Substitutions in a minibinder against a GYD domain-containing protein

The target was a GYD domain-containing protein from Actinomycetes.

Target sequence: MATYLMHEALPPYAWKAILEGEMDPHPLSDPQAMAAGFAAIGGTMQGLWLSAESCELVFVVDLPDTVDAVACSLRYIQRGQHGPIRITRLLTPQEGVAAIAKASGLPKSFKVSGSDG

Starting binder sequence: MRYKDLTEEQKKELKDLLDKGEAGLFGEKYGLSDESVFRLLLEMAKETGMSTSIVFINFPMPL

Predicted structure:
């Protein structure tokens, strides 16, 4: 189980339909329907927002497998109708501390093949 | 293109594709833009009494 930050942009014609009253502004008007969709694939939606900067839908969700999260994004790319859902895997604070501890053990210099020449 | 201009076979095809979350394939098959397919789905929802939330949830999918 891992946590993902997801961004979804609606196309301009979907916003037009919403603003003209032809379409309800889902999932903003009914976040529980979106949460149910994630639950059907074994996930848990922690929250849903609209980004004030970009007007994208923003989700924080727990999913059982990173492969499942990537599959969702690849399905959007395959369909070509939205841009891909942008997905960022988030680490817990404990995972962040562990990563810091590992960083302390890494070599202090970076070598690329042939860079010493 | 308007929903009312579709044949009954095309209307069934559009509905079947929407139910699978694959309505974009209708546009690929008939040379329609994504916006045109989106418009067809809104018109279908109005004509059949289907909720417009299904258009959002299923087109596009997987959410």
């Amino acid at each position: 189980m891992a946590t993902y930050l997801m961004h979804e942009a609606l196309p301009p014609y979907a916003w037009k339909a919403i603003l003209e009253g032809e379409m309800d502004p889902h999932p903003l008007s009914d976040p529980q329907a979106m949460a149910a969709g994630f639950a059907a694939i074994g996930g848990t939606m922690q929250g849903l927002w609209l980004s004030a900067e970009s007007c994208e839908l923003v989700f924080v969700v727990d999913l059982p497998d990173t492969v499942d999260a990537v599959a969702c994004s690849l399905r959007y790319i395959q369909r070509g109708q939205h841009g891909p859902i942008r997905i960022t895997r988030l680490l817990t604070p404990q995972e962040g501390v562990a990563a810091i501890a590992k960083a302390s053990g890494l070599p202090k210099s970076f070598k690329v093949s042939g860079s010493d020449g | 293109m308007r929903y009312k201009d579709l044949t009954e076979e095309q209307k069934k095809e559009l509905k079947d594709l929407l139910d699978k979350g694959e309505a974009g394939l209708f546009g690929e098959k008939y040379g329609l833009s994504d916006e045109s397919v989106f418009r067809l789905l809104l018109e279908m929802a109005k004509e059949t009494g289907m909720s417009t939330s299904i258009v959002f949830i299923n087109f596009p999918m997987p959410l």

All structures and binding changes described here were computed from predicted interfaces, and none was measured.

1. Following P60F, the complex was predicted to be far more stable. The binder's proline, in helix 4, had only grazed target E8, Y76 and R79. Phenylalanine lay against target L10, P11, Y13, A14 and Q81, and its backbone hydrogen-bonded to H82. Binder I57 also reached target H26. The large ring probably covered a mostly nonpolar patch that proline had left open. This candidate became the running best.

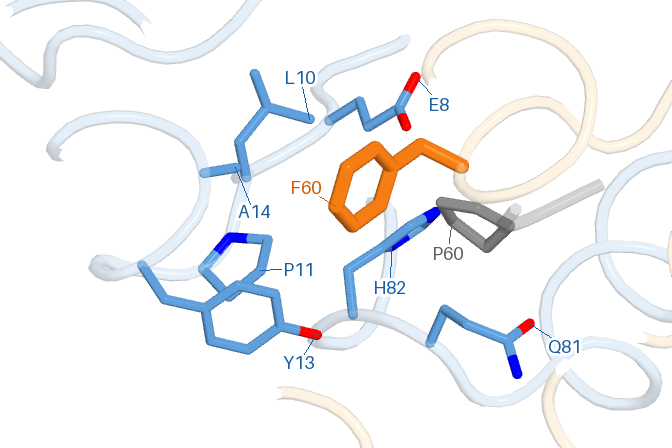
P60F near target L10, P11, Y13 and A14, with the old side chain gray, the new one orange and target residues blue. These views use one predicted model apiece and draw its polar contacts as dashes; the description keeps to bonds found in a majority of the models.

2. The F60Y+L63M variant showed poorer predicted binding. Tyrosine kept target L10, P11 and A14 but lost Y13 and Q81. At the binder's C-terminus, leucine had touched target G37, F38 and I41, whereas methionine reached only I41. Either loss of packing could have been responsible, and neither substitution was kept.

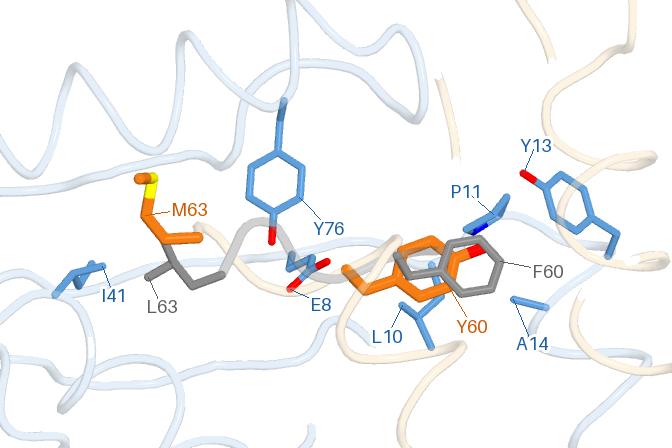
F60Y+L63M with target L10, P11, Y13, A14 and I41.

3. When S53L was introduced, the predicted verdict for binding was improvement. Serine, in helix 4, had touched only target H26. Leucine spread across P25, H26, P27, D30 and A33 and made a backbone-to-backbone hydrogen bond with P25. Binder T52 also bonded to the P25 backbone, while binder F56 and I57 reached target M34. A longer nonpolar side chain apparently suited this proline-rich loop. S53L joined P60F in the running best.

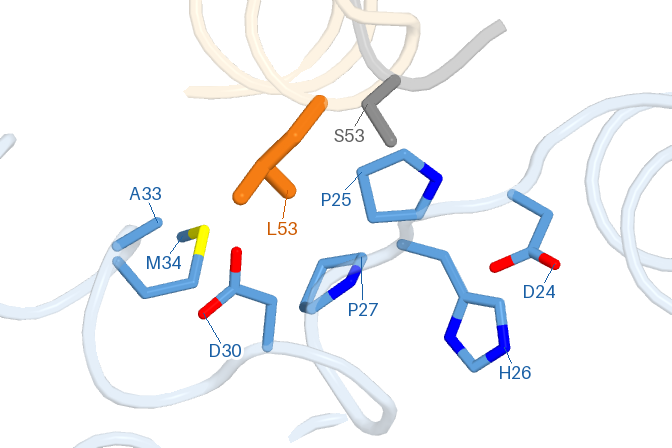
S53L beside target P25, H26, P27, D30 and A33.

4. Following F59E+P62D, the modelled complex was far less stable. Binder F59, in helix 4, had rested against target Q81, but glutamate only brushed R79 and Q81. In the binder's tail, aspartate formed a salt bridge with target R79 in place of proline's contacts with Y76 and I85. Binder T52 and L53 also lost their hydrogen bonds to target P25. One ion pair seemingly could not repay these losses, and the running best stood.

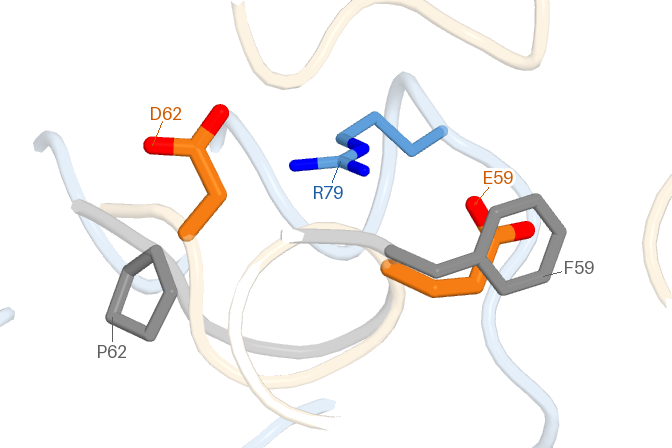
F59E+P62D near target R79, with the old binder laid onto the new pose.

5. The E35M+L42H variant showed much poorer predicted binding. In helix 3 of the running best, E35 lay against target Y13 and L42 against target M23. The candidate could not be placed reliably on the target, so it had no new contacts to interpret. A polar histidine may have been ill suited to M23, but the two substitutions could not be separated. Both were discarded.

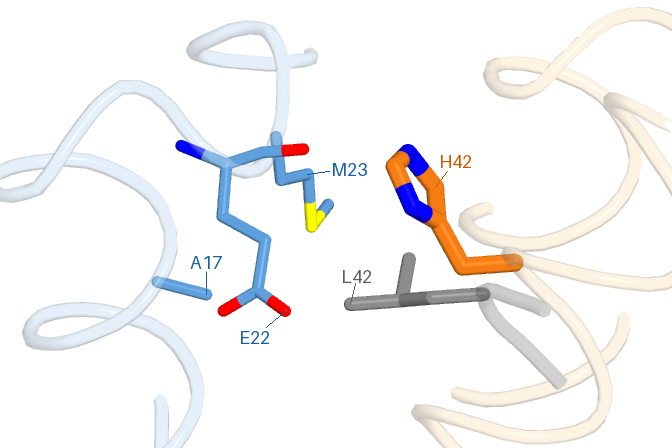
L42H with target A17, E22 and M23.

6. When E35D+S51M was introduced, the computed verdict was severe impairment. Aspartate touched target Y13, as glutamate had. Binder S51, in the loop before helix 4, had skimmed target P25, whereas methionine found no lasting partner. Binder T52 and L53 exchanged their hydrogen bonds to the target's D24–P25 backbone for bonds to H26. This suggested that the start of helix 4 had shifted unfavorably, though either substitution might have caused it. The running best was unchanged.

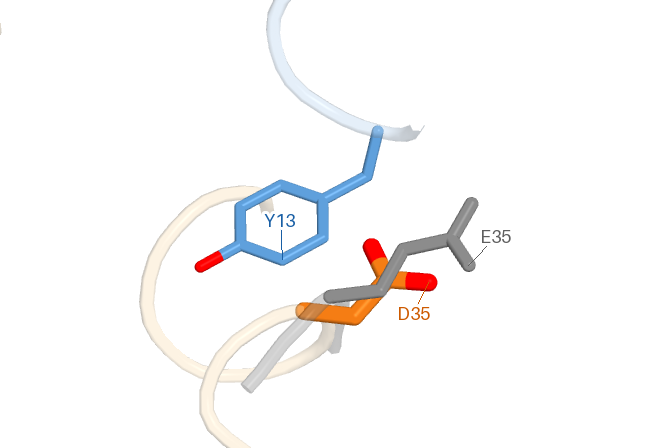
E35D beside target Y13.

7. Following K20R+L53M, the complex was predicted to be more stable. Lysine, in binder helix 1, had made no persistent contact, but with arginine there the backbone hydrogen-bonded to target R75. Methionine lost leucine's backbone bond to target P25, yet retained its packing partners and added M34, perhaps because the flexible chain reached farther. Binder F60 also gained a backbone bond to target Y76. The credit could not be divided, and both substitutions entered the running best.

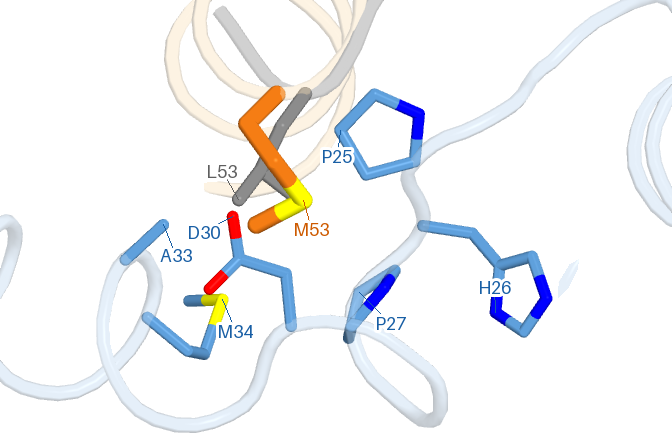
L53M among target P25, H26, P27, D30, A33 and M34.

8. The F60Y+P62K variant showed weaker predicted binding. Tyrosine still touched target P11 and A14, added Q81 and H82, and hydrogen-bonded to Y13 instead of packing against it. Lysine made a backbone bond to target R79 but gave up proline's contacts with R75, Y76 and I85. Binder R20 lost its bond to R75. A positive charge near two target arginines may have been unfavorable, as may the tyrosine hydroxyl. Neither substitution was carried forward.

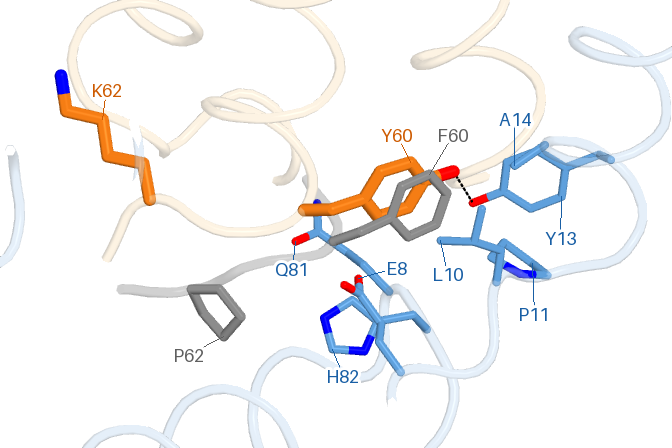
F60Y+P62K with target P11, Y13, A14, Q81 and H82.

9. When L42P was introduced, the predicted effect on binding was impairment. Leucine had covered target M23, whereas proline touched E22 instead, and binder F56 lost target M34. Proline lacks both leucine's reach and the amide hydrogen that a helix uses, so it probably removed nonpolar contact and strained helix 3. Leucine stayed.

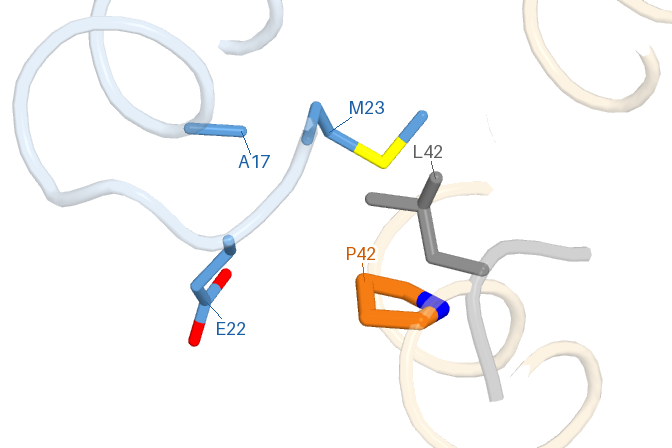
L42P near target A17, E22 and M23.

10. Following F38H+M53L, the computed complex was less stable. Binder F38, in helix 3, had spanned target Y13, A14, A17 and M23, but histidine retained only Y13 and M23. Leucine at binder position 53 lacked methionine's contacts with target P25 and D30, and binder V55 lost target M23. Packing had thinned at both substituted sites, so neither could be singled out, and the running best remained.

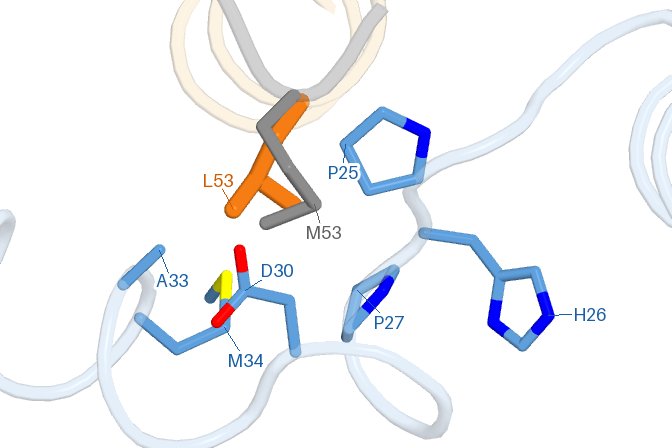
M53L beside target P25, H26, P27, D30, A33 and M34.

11. The F38H variant showed far poorer predicted binding. Histidine again lost target A14 and A17. Binder F56 and F60 found additional partners, but binder R20 lost its bond to target R75, and binder T52 and M53 let go of target P25. The smaller, more polar ring was probably a poor cover for the alanine methyl groups. The contacts did not explain why F38H fared worse alone than with M53L. Phenylalanine was retained.

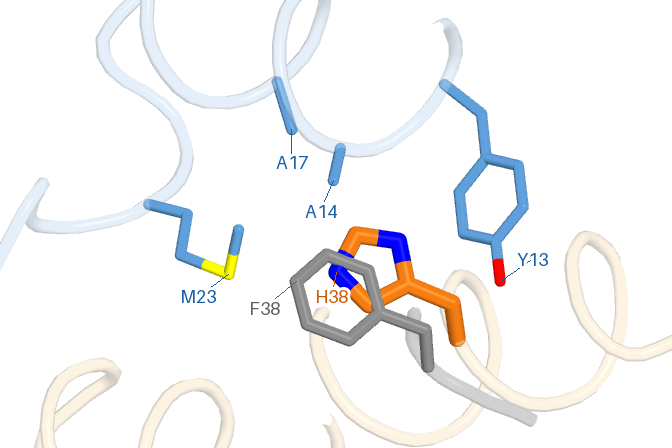
F38H with target Y13, A14, A17 and M23.

12. When F38H+M61F was introduced, the modelled verdict was impairment. Histidine once more touched only target Y13 and M23. In the binder's tail, M61 had met target M34 and F59 and made a backbone hydrogen bond to Y76. Phenylalanine added target E8 and L57 but lost that bond. The setback was milder than with F38H alone, possibly because the extra packing offered some compensation, but the candidate was not kept.

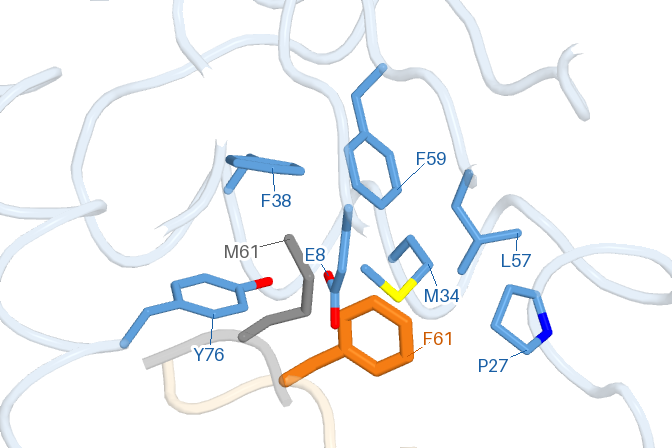
M61F among target E8, M34, L57, F59 and Y76.

13. Following M61F alone, the complex was predicted to be less stable. The ring kept target M34 and F59 and added target F38 and I85, but the backbone bond to Y76 was again absent. More neighbors thus did not mean a better fit. Flexible methionine may have filled the site while leaving the backbone better placed for that bond, and it stayed in the running best.

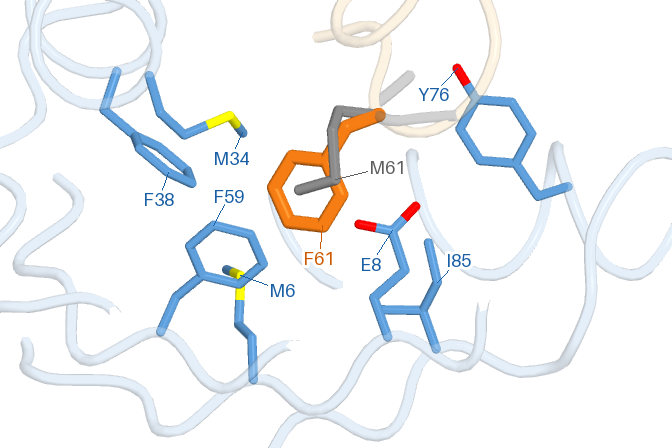
M61F near target M34, F38, F59, Y76 and I85.

14. The G21E+M53F variant showed much weaker predicted binding. Binder G21, in the loop after helix 1, had lain at the edge of target R75 and R79, and glutamate formed salt bridges with both. Phenylalanine, however, kept only target H26 and A33 from methionine's broad footprint. The hydrogen bonds from binder R20 to target R75 and from binder T52 to target P25 disappeared. The rigid ring may have fitted badly, or the loop may have needed glycine's flexibility. Both substitutions were dropped.

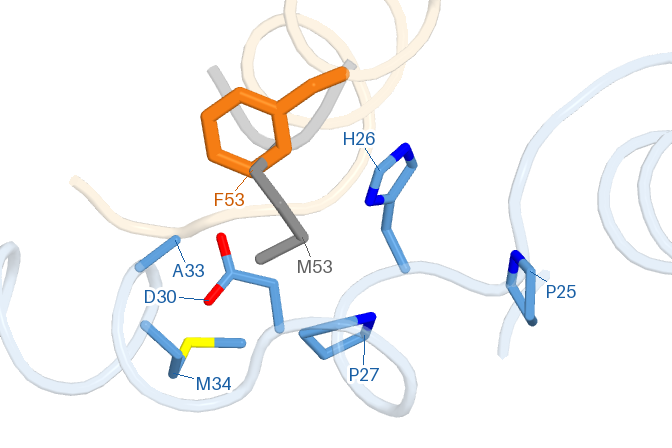
M53F with target P25, H26, P27, D30, A33 and M34.

15. When K11R was introduced, the predicted verdict was essentially no change. Neither lysine nor arginine at this position in binder helix 1 made a lasting contact with the target. Exchanging one positive side chain for another away from the interface would be expected to matter little, and the running best kept lysine.

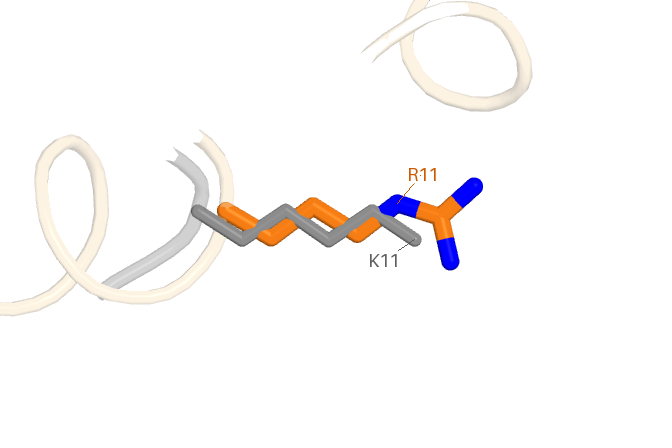
K11R, with no target residue close enough to be drawn.

16. Following M61Y, the modelled complex was less stable. Tyrosine hydrogen-bonded to target E8 and nestled among E8, M34, F59, Y76 and I85. Like phenylalanine, however, it lost methionine's backbone bond to Y76. Binder R20, F38 and V55 also lost contact with target R75, A17 and M23, respectively. An aromatic ring here seemed to cost more than it gained, and M61 was retained.

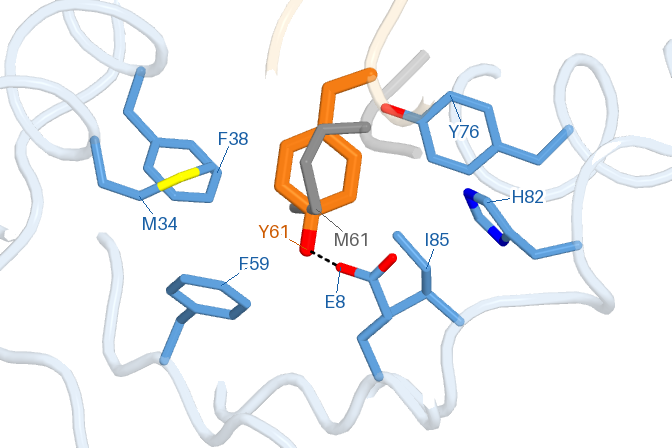
M61Y among target E8, M34, F59, Y76 and I85.

The best design overall was candidate 7, which differed from the start by K20R+S53M+P60F. It had a confidently modelled interface and was predicted to bind far better than the starting binder.

Final binder sequence: MRYKDLTEEQKKELKDLLDRGEAGLFGEKYGLSDESVFRLLLEMAKETGMSTMIVFINFFMPL

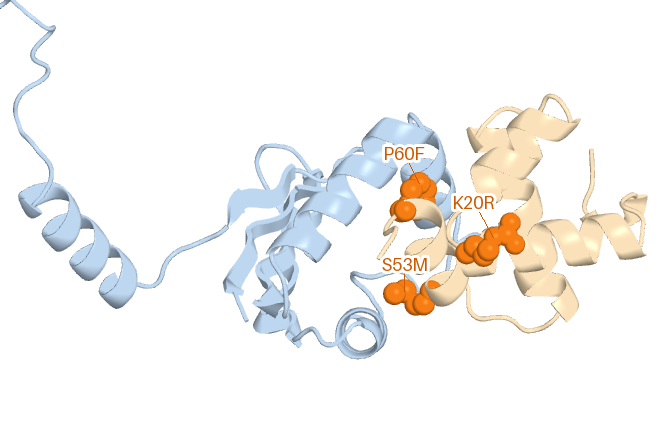
The whole final complex, with the target pale blue, the binder pale orange and the side chains that differ from the start as orange spheres.

The predictions favored a largely nonpolar interface carried by binder helices 3 and 4 and the tail. They favored phenylalanine at binder position 60, against target P11, Y13 and A14, and at position 38, across target Y13, A14, A17 and M23. Position 53 suited a long aliphatic side chain along the target's P25–P27 loop: leucine improved on serine, and methionine did better still when accompanied by K20R. Binder L42, V55 and F56 covered target M23, and binder F56, I57 and M61 met target M34. In the tail, the favored residues were flexible M61, P62 against target Y76 and I85, and L63 against target F38 and I41. Hydrogen bonds from binder T52 to the target's D24–P25 backbone, from the R20 backbone to target R75, and from the F60 and M61 backbones to target Y76 completed the interface.

The predictions argued against histidine at binder position 38, proline at 42 and aromatic rings at 61. Tyrosine at 60, phenylalanine at 53, charges at 21, 59 or 62 and changes at 35 or 51 appeared only in unfavorable pairs, so the case against each was less certain. New salt bridges to target R75 or R79 did not rescue candidates that had lost nonpolar packing and hydrogen bonds to the target's backbone.